The target is a peptidoglycan-binding protein from Lacinutrix, possibly a single domain of it.

Target sequence: MVRAKYQGVLDLGEKLKIQNGDVSEANGVLTVKGTAATQYEKNLLWDEIKAAGGENPSDIVADIAVADTSVFARHTVKSGETLGAIAKQYYGSAGKYNSIFKANTDILKNPDVIHPNQELIIPNL

Starting binder sequence: SRLAQLGRLEAFSHPDEIRHAVRVAARALGKPGLSSRSVERLVRFVQRVFREGRSMSDPRTREEFLRLLREAQ

The two are predicted to dock like this:
Amino acid sequence: MVRAKYQGVLDLGEKLKIQNGDVSEANGVLTVKGTAATQYEKNLLWDEIKAAGGENPSDIVADIAVADTSVFARHTVKSGETLGAIAKQYYGSAGKYNSIFKANTDILKNPDVIHPNQELIIPNL
Amino acid sequence: SRLAQLGRLEAFSHPDEIRHAVRVAARALGKPGLSSRSVERLVRFVQRVFREGRSMSDPRTREEFLRLLREAQ
Repeated sequence: MVRAKYQGVLDLGEKLKIQNGDVSEANGVLTVKGTAATQYEKNLLWDEIKAAGGENPSDIVADIAVADTSVFARHTVKSGETLGAIAKQYYGSAGKYNSIFKANTDILKNPDVIHPNQELIIPNL
Repeated sequence: SRLAQLGRLEAFSHPDEIRHAVRVAARALGKPGLSSRSVERLVRFVQRVFREGRSMSDPRTREEFLRLLREAQ
């Protein structure tokens, strides 16, 4: 019963390739453990927990570690993206694009020029 | 341990994760019925820790949190 309620969380965890995942159910409480690659991906899981369980759900316990705490996220550039749009996606603010540029000067020479399939580090702010 | 979630909190942690970690800790200390007001006070403590550049992985900070939790209603 509770597993079905949170199936969206489990499906997202599979899509994100959560490592060392463990899911168990006892006494109407779903327990989810594992390791997300980045903090951003753990936050996506918490968005999904909120979507399924609402405010302060008591039927789920989640213990998700983060494998790489040196970055907030990693991003593969898609066709048509700008650093501003990427900054809005991860930080909620296009104005923080310069932080992304500065973290990626090994491959970016100009903040206005990025190309599909470039692999960017999205730094912790 | 049931306090592990507190130690995993970072400044960028999702607000619902922070609240969850507080409630898990409360259950671990025998306080499953902690009031919403008390939970929010503890959440604000955690947020203050981050604003001050401190960490919830620090044992002294966790001890201070646990003292506040033990006193809470």

All structures and binding effects here were predicted rather than measured, and may be mistaken.

Trial 1 made Q5A/R8H in the starting binder, and computed binding went down sharply. In the parent, these helix 1 residues lay against a target strand: Q5 touched target D63, while R8 formed a salt bridge with D63 and contacted A65. The variant had no reliable placement on the target. Histidine is shorter than arginine and mostly uncharged, so it probably could not keep the salt bridge.

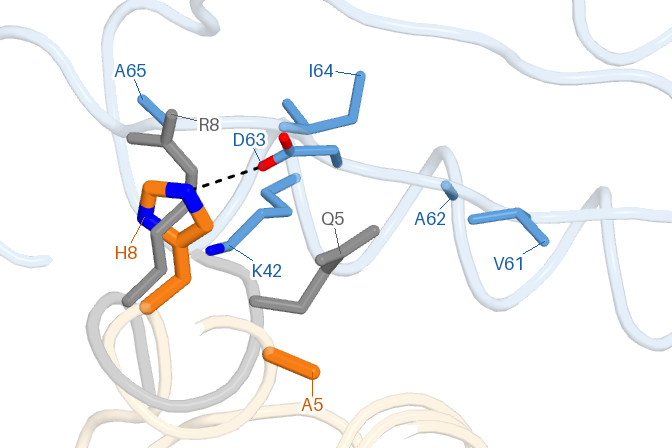
R8H and Q5A near target D63 and A65, with old side chains in gray, new ones in orange and target residues in blue. Only one of the repeated predictions is pictured each time, with dashes for its possible hydrogen bonds; a bond that most other predictions lack is treated as absent in the text.

With Q5E/E17K in trial 2, computed binding again went far down, and the binder's position became uncertain. E17, in binder helix 2, had paired with target K42 and rested against W46. Both substitutions could have brought like charges together, lysine facing target K42 and glutamate facing target D63.

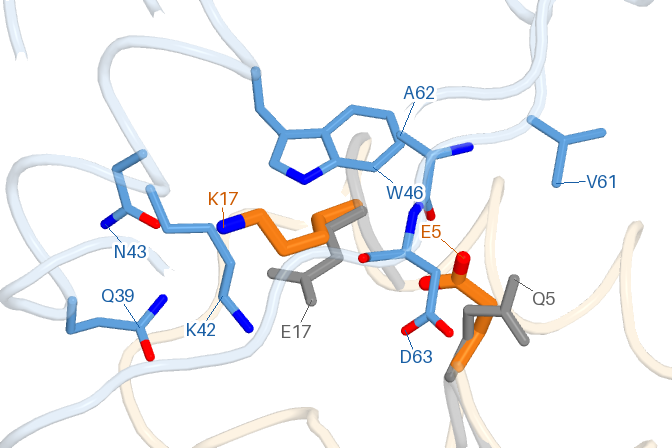
E17K and Q5E, overlaid on the parent's pose, near target K42, W46 and D63.

Trial 3, E17D/H20Y, sent computed binding steeply down, leaving no dependable model of the complex. H20, also in helix 2, had lain against target W46 and V61 and hydrogen-bonded to the backbone of A62. Tyrosine may have been too large there, or aspartate too short to reach target K42.

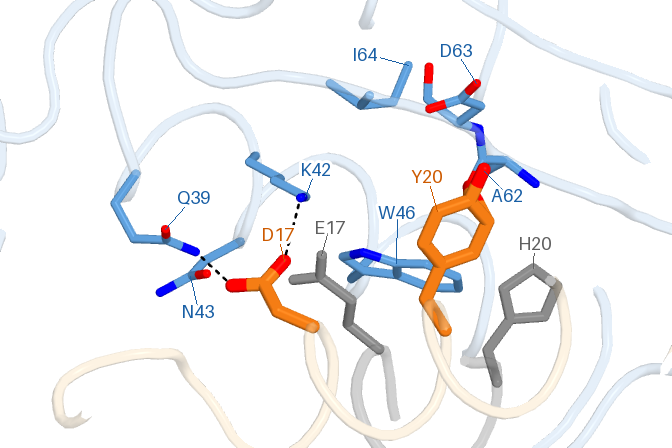
H20Y and E17D beside target K42, W46 and A62.

Computed binding went down heavily for H14F/E17D/H20T in trial 4, and no clear binding mode emerged. The binder's loop residue H14 had touched target N43 and W46, with a backbone hydrogen bond to N43 and another hydrogen bond to D47. Phenylalanine has no polar group to offer that aspartate, but the two helix 2 substitutions could equally have caused the loss.

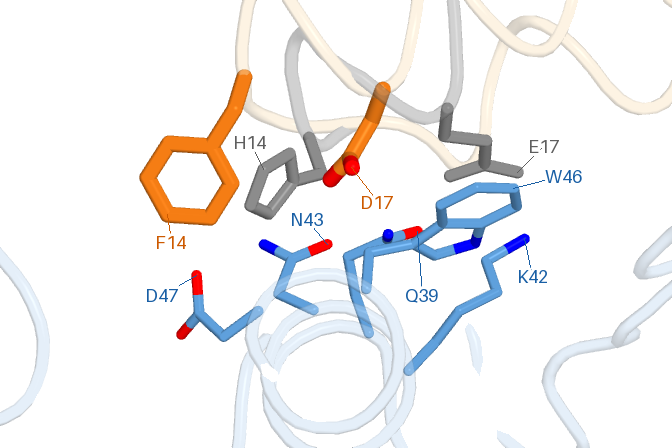
H14F and E17D, overlaid on the parent's pose, near target K42, N43, W46 and D47.

In trial 5, R8H/E10K brought computed binding down. H8 still touched target A65 but lacked the salt bridge to D63, while loop position 10 only grazed target Q39 with either side chain. The missing charge pair was the likelier cause, although it was not tested alone.

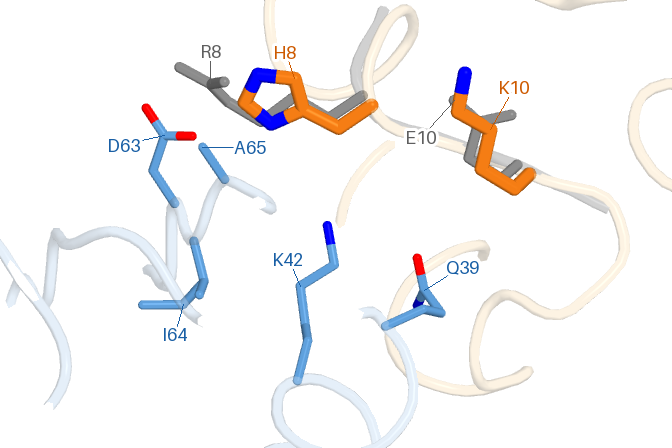
R8H and E10K near target Q39, D63 and A65.

Trial 6 combined A4S/D16E/E17L, and computed binding went down by a wide margin, with no settled pose. Binder A4 had made no lasting contact. D16, in helix 2, had formed a salt bridge with target K50 while lying near the like-charged E55. Glutamate retained that mixed electrostatic situation, and leucine at 17 removed the charge that had paired with target K42.

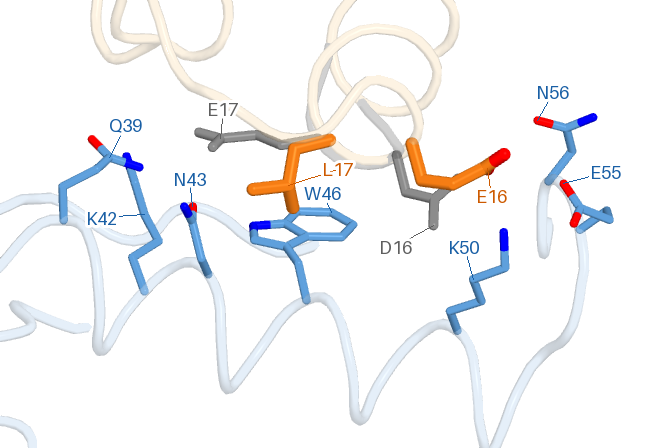
E17L and D16E, overlaid on the parent's pose, near target K42, W46, K50 and E55.

Trial 7 introduced F12W/D16V, and computed binding went up sharply. In the binder's loop, F12 had contacted target F72, N124 and L125. W12 lay against Q39, F72 and N124 instead, keeping the backbone hydrogen bond to target N43. V16 gave up the salt bridge and nestled against target W46, K50 and E55. Elsewhere, binder R19 gained a hydrogen bond to the backbone of target E55, and binder H14 lost its contacts with N43. The larger ring, the valine's nonpolar packing and relief of repulsion from E55 could each have helped. This variant became the parent.

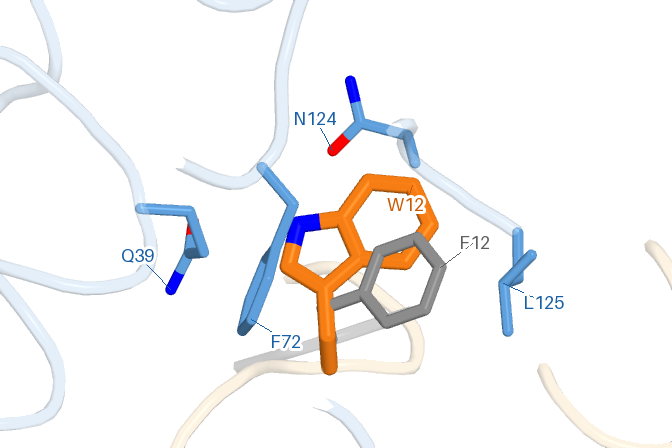
F12W among target Q39, F72, N124 and L125.

After Q5E/E10R in trial 8, computed binding went far down and the binder could not be placed reliably. As in trial 2, glutamate replaced a glutamine that touched target D63, suggesting repulsion. Position 10 had only brushed target Q39, but a harmful effect of arginine there could not be excluded.

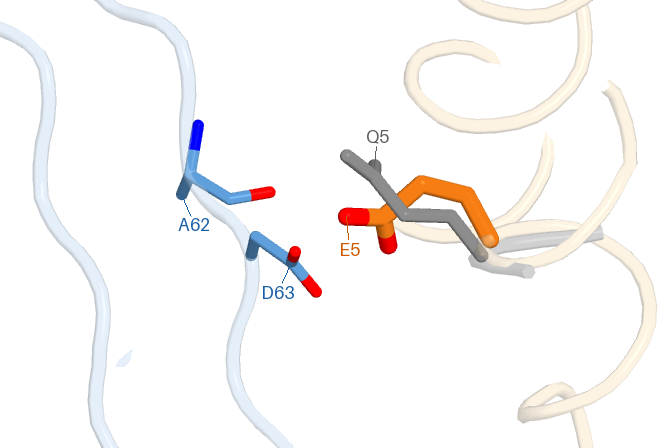
Q5E, overlaid on the parent's pose, beside target A62 and D63.

W12N/V16P, in trial 9, drove computed binding steeply down and left the pose unresolved. Asparagine offered much less surface than tryptophan to target Q39, F72 and N124. Proline, which lacks a backbone NH, may also have altered helix 2 where valine had met target W46, K50 and E55.

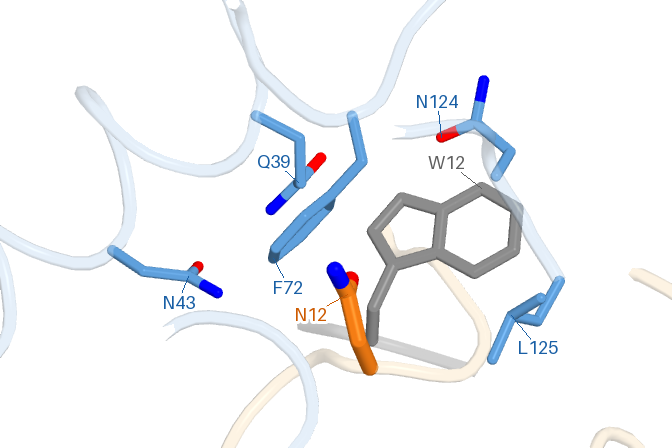
W12N, overlaid on the parent's pose, near target Q39, F72 and N124.

Computed binding went up with Q5P/E10S/W12Y in trial 10. Y12 kept the tryptophan's contacts, also touched target L125 and hydrogen-bonded to its backbone, a role suited to a ring with a hydroxyl at its tip. S10 formed a hydrogen bond with target Q39, which glutamate had only skimmed. P5 no longer touched target D63, so that contact appeared dispensable. Binder R8 added packing against D63 and a backbone hydrogen bond to target K42, and binder H14 recovered its backbone bond to N43. Binder R19 and R23 lost contact with target N56, and binder E17 stopped packing against K42. The new hydrogen bonds plausibly outweighed these losses, and all three substitutions passed into the new parent.

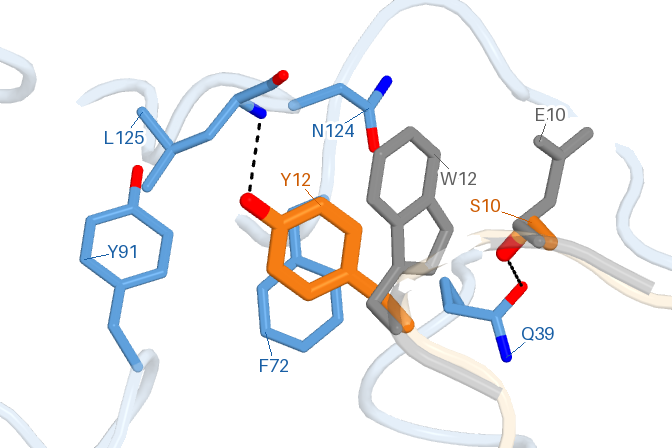
W12Y and E10S near target Q39, F72, N124 and L125.

For Y12V/V16I in trial 11, computed binding went down sharply. I16 touched the same target residues as valine had: W46, K50, E55 and P57. V12 still met target Q39, F72 and N43, but no longer reached N124 or L125 and lost the hydrogen bond to the L125 backbone. The contacts thus pointed to the smaller residue at 12 as the main cost.

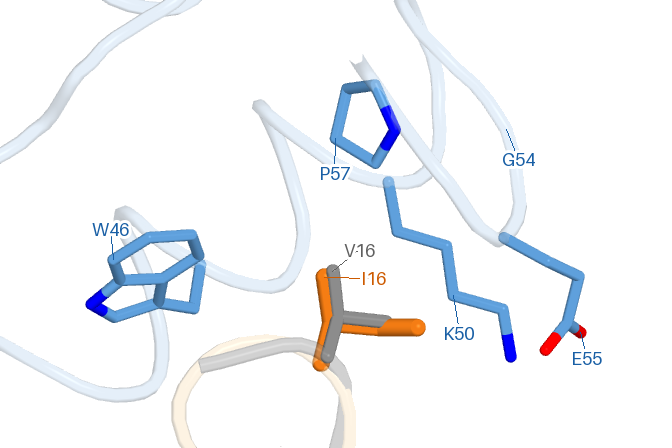
V16I among target W46, K50, E55 and P57.

Trial 12 tested Y12K/H14Y, and computed binding went down. Like valine, K12 stayed on target Q39 and F72 but missed N124 and L125. Y14 touched target N43 and D47, without the histidine's hydrogen bonds to them or its contact with W46. Either set of losses could have accounted for the decline.

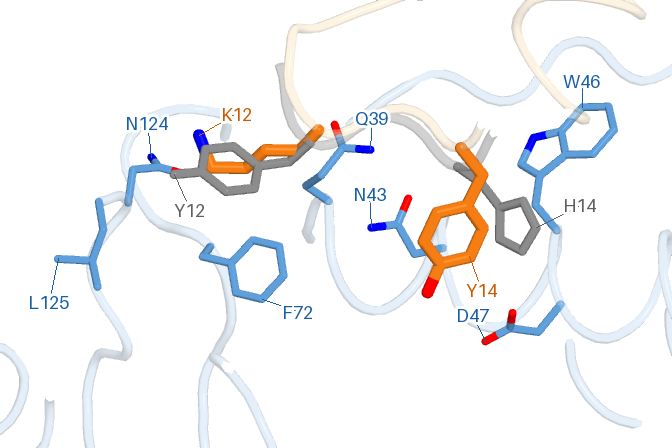
Y12K and H14Y near target N43, W46, D47, F72, N124 and L125.

In trial 13, L3F/A11P took computed binding up. Neither position, in helix 1 and the loop respectively, touched the target consistently before or after. Binder E17 packed against target K42, while binder R8 lost packing against D63 but kept the salt bridge. These small shifts did not explain the gain, although proline may have stiffened the loop next to Y12. The variant became the parent.

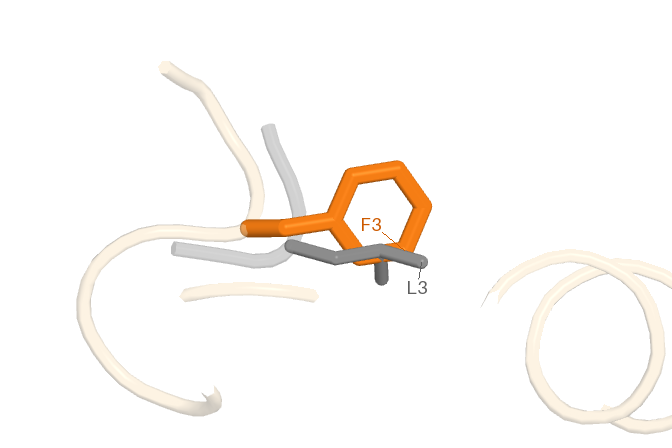
L3F, with no target residue near enough to be drawn.

Y12S/E17Q lowered computed binding greatly in trial 14, and no convincing complex was modelled. Serine kept a hydroxyl but was probably too short to reach the target L125 backbone or cover F72. Glutamine kept the size of E17 without the charge that paired with target K42.

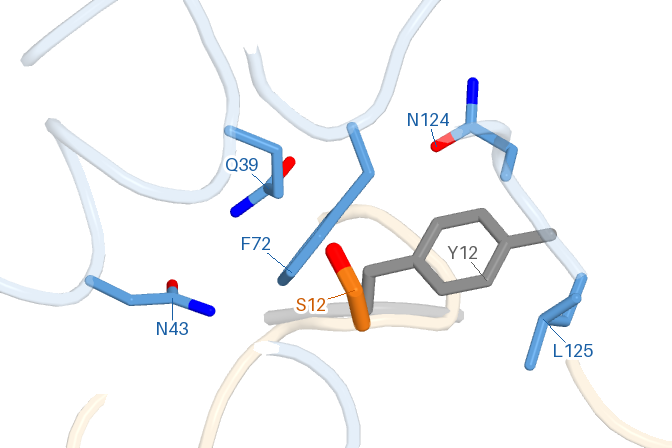
Y12S, overlaid on the parent's pose, near target Q39, F72, N124 and L125.

With R8Y/Y12H/E17L in trial 15, computed binding went far down and the binder's placement was unclear. The substitutions removed the charges that paired with target D63 and K42, and put a smaller, more polar ring against target F72. Their separate effects could not be distinguished.

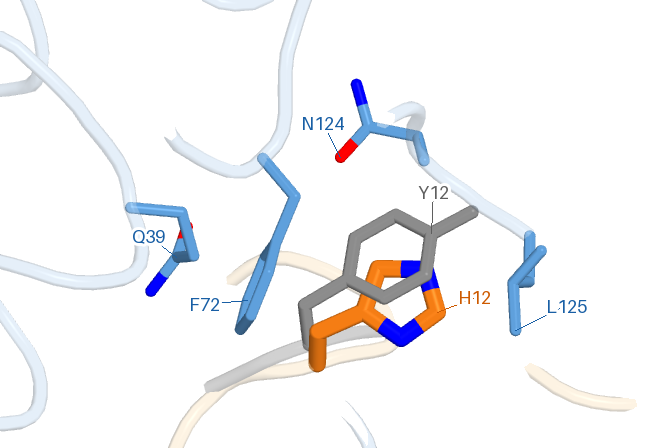
Y12H, overlaid on the parent's pose, near target Q39, F72, N124 and L125.

Trial 16 made S10D/S13M in the loop, and computed binding went down steeply, without a trustworthy pose. S10 had hydrogen-bonded to target Q39, and S13 had only lightly touched Q39 and N43. Aspartate may have disturbed that bond, or methionine may have crowded the loop against the target helix.

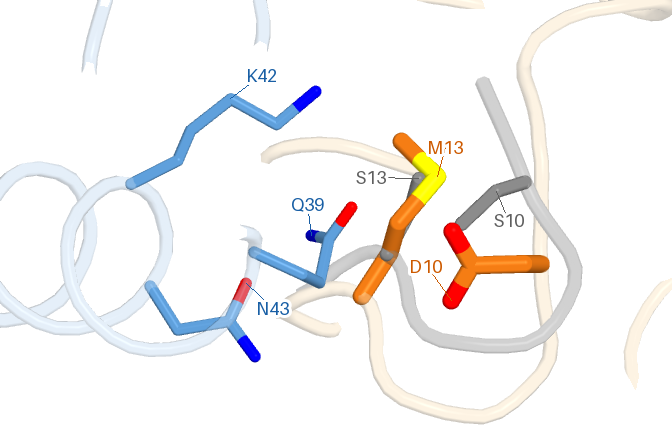
S13M and S10D near target Q39, K42 and N43.

The best design came from trial 13 and carried L3F/Q5P/E10S/A11P/F12Y/D16V relative to the start. Its computed binding was far above that of the starting binder, and its interface was predicted with confidence.

Final binder sequence: SRFAPLGRLSPYSHPVEIRHAVRVAARALGKPGLSSRSVERLVRFVQRVFREGRSMSDPRTREEFLRLLREAQ

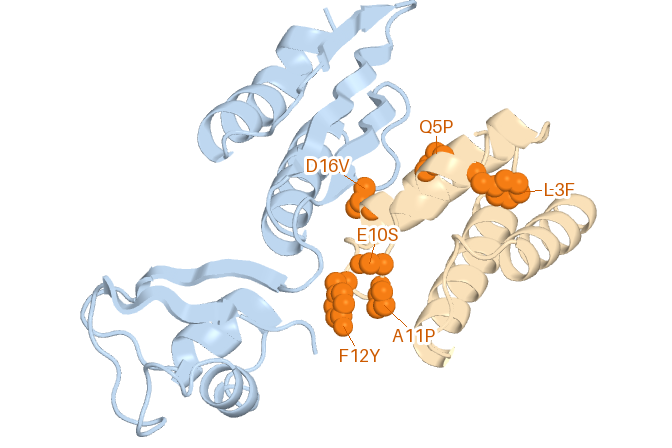
The whole final complex, with the target in pale blue, the binder in pale orange and side chains that differ from the start as orange spheres.

Since substitutions were always made in groups, the preferences of individual positions are inferences. The predictions favored a large aromatic at binder position 12, with tyrosine spanning target Q39, F72, N124 and L125 and bonding to the L125 backbone. They also favored a compact nonpolar residue at 16, against target W46, K50, E55 and P57, and serine at 10, bonding to target Q39. Binder R8 and E17 supplied complementary charges for target D63 and K42. Binder H14 and H20 combined packing on target W46 with hydrogen bonds to D47 and the I60 backbone, respectively, while binder R19 paired with target E55.

The predictions argued against small or non-aromatic residues at binder position 12, glutamate at 5 beside target D63, and proline at 16. Every variant that replaced binder R8, H14, E17 or H20 also had lower computed binding, so those side chains appeared best kept.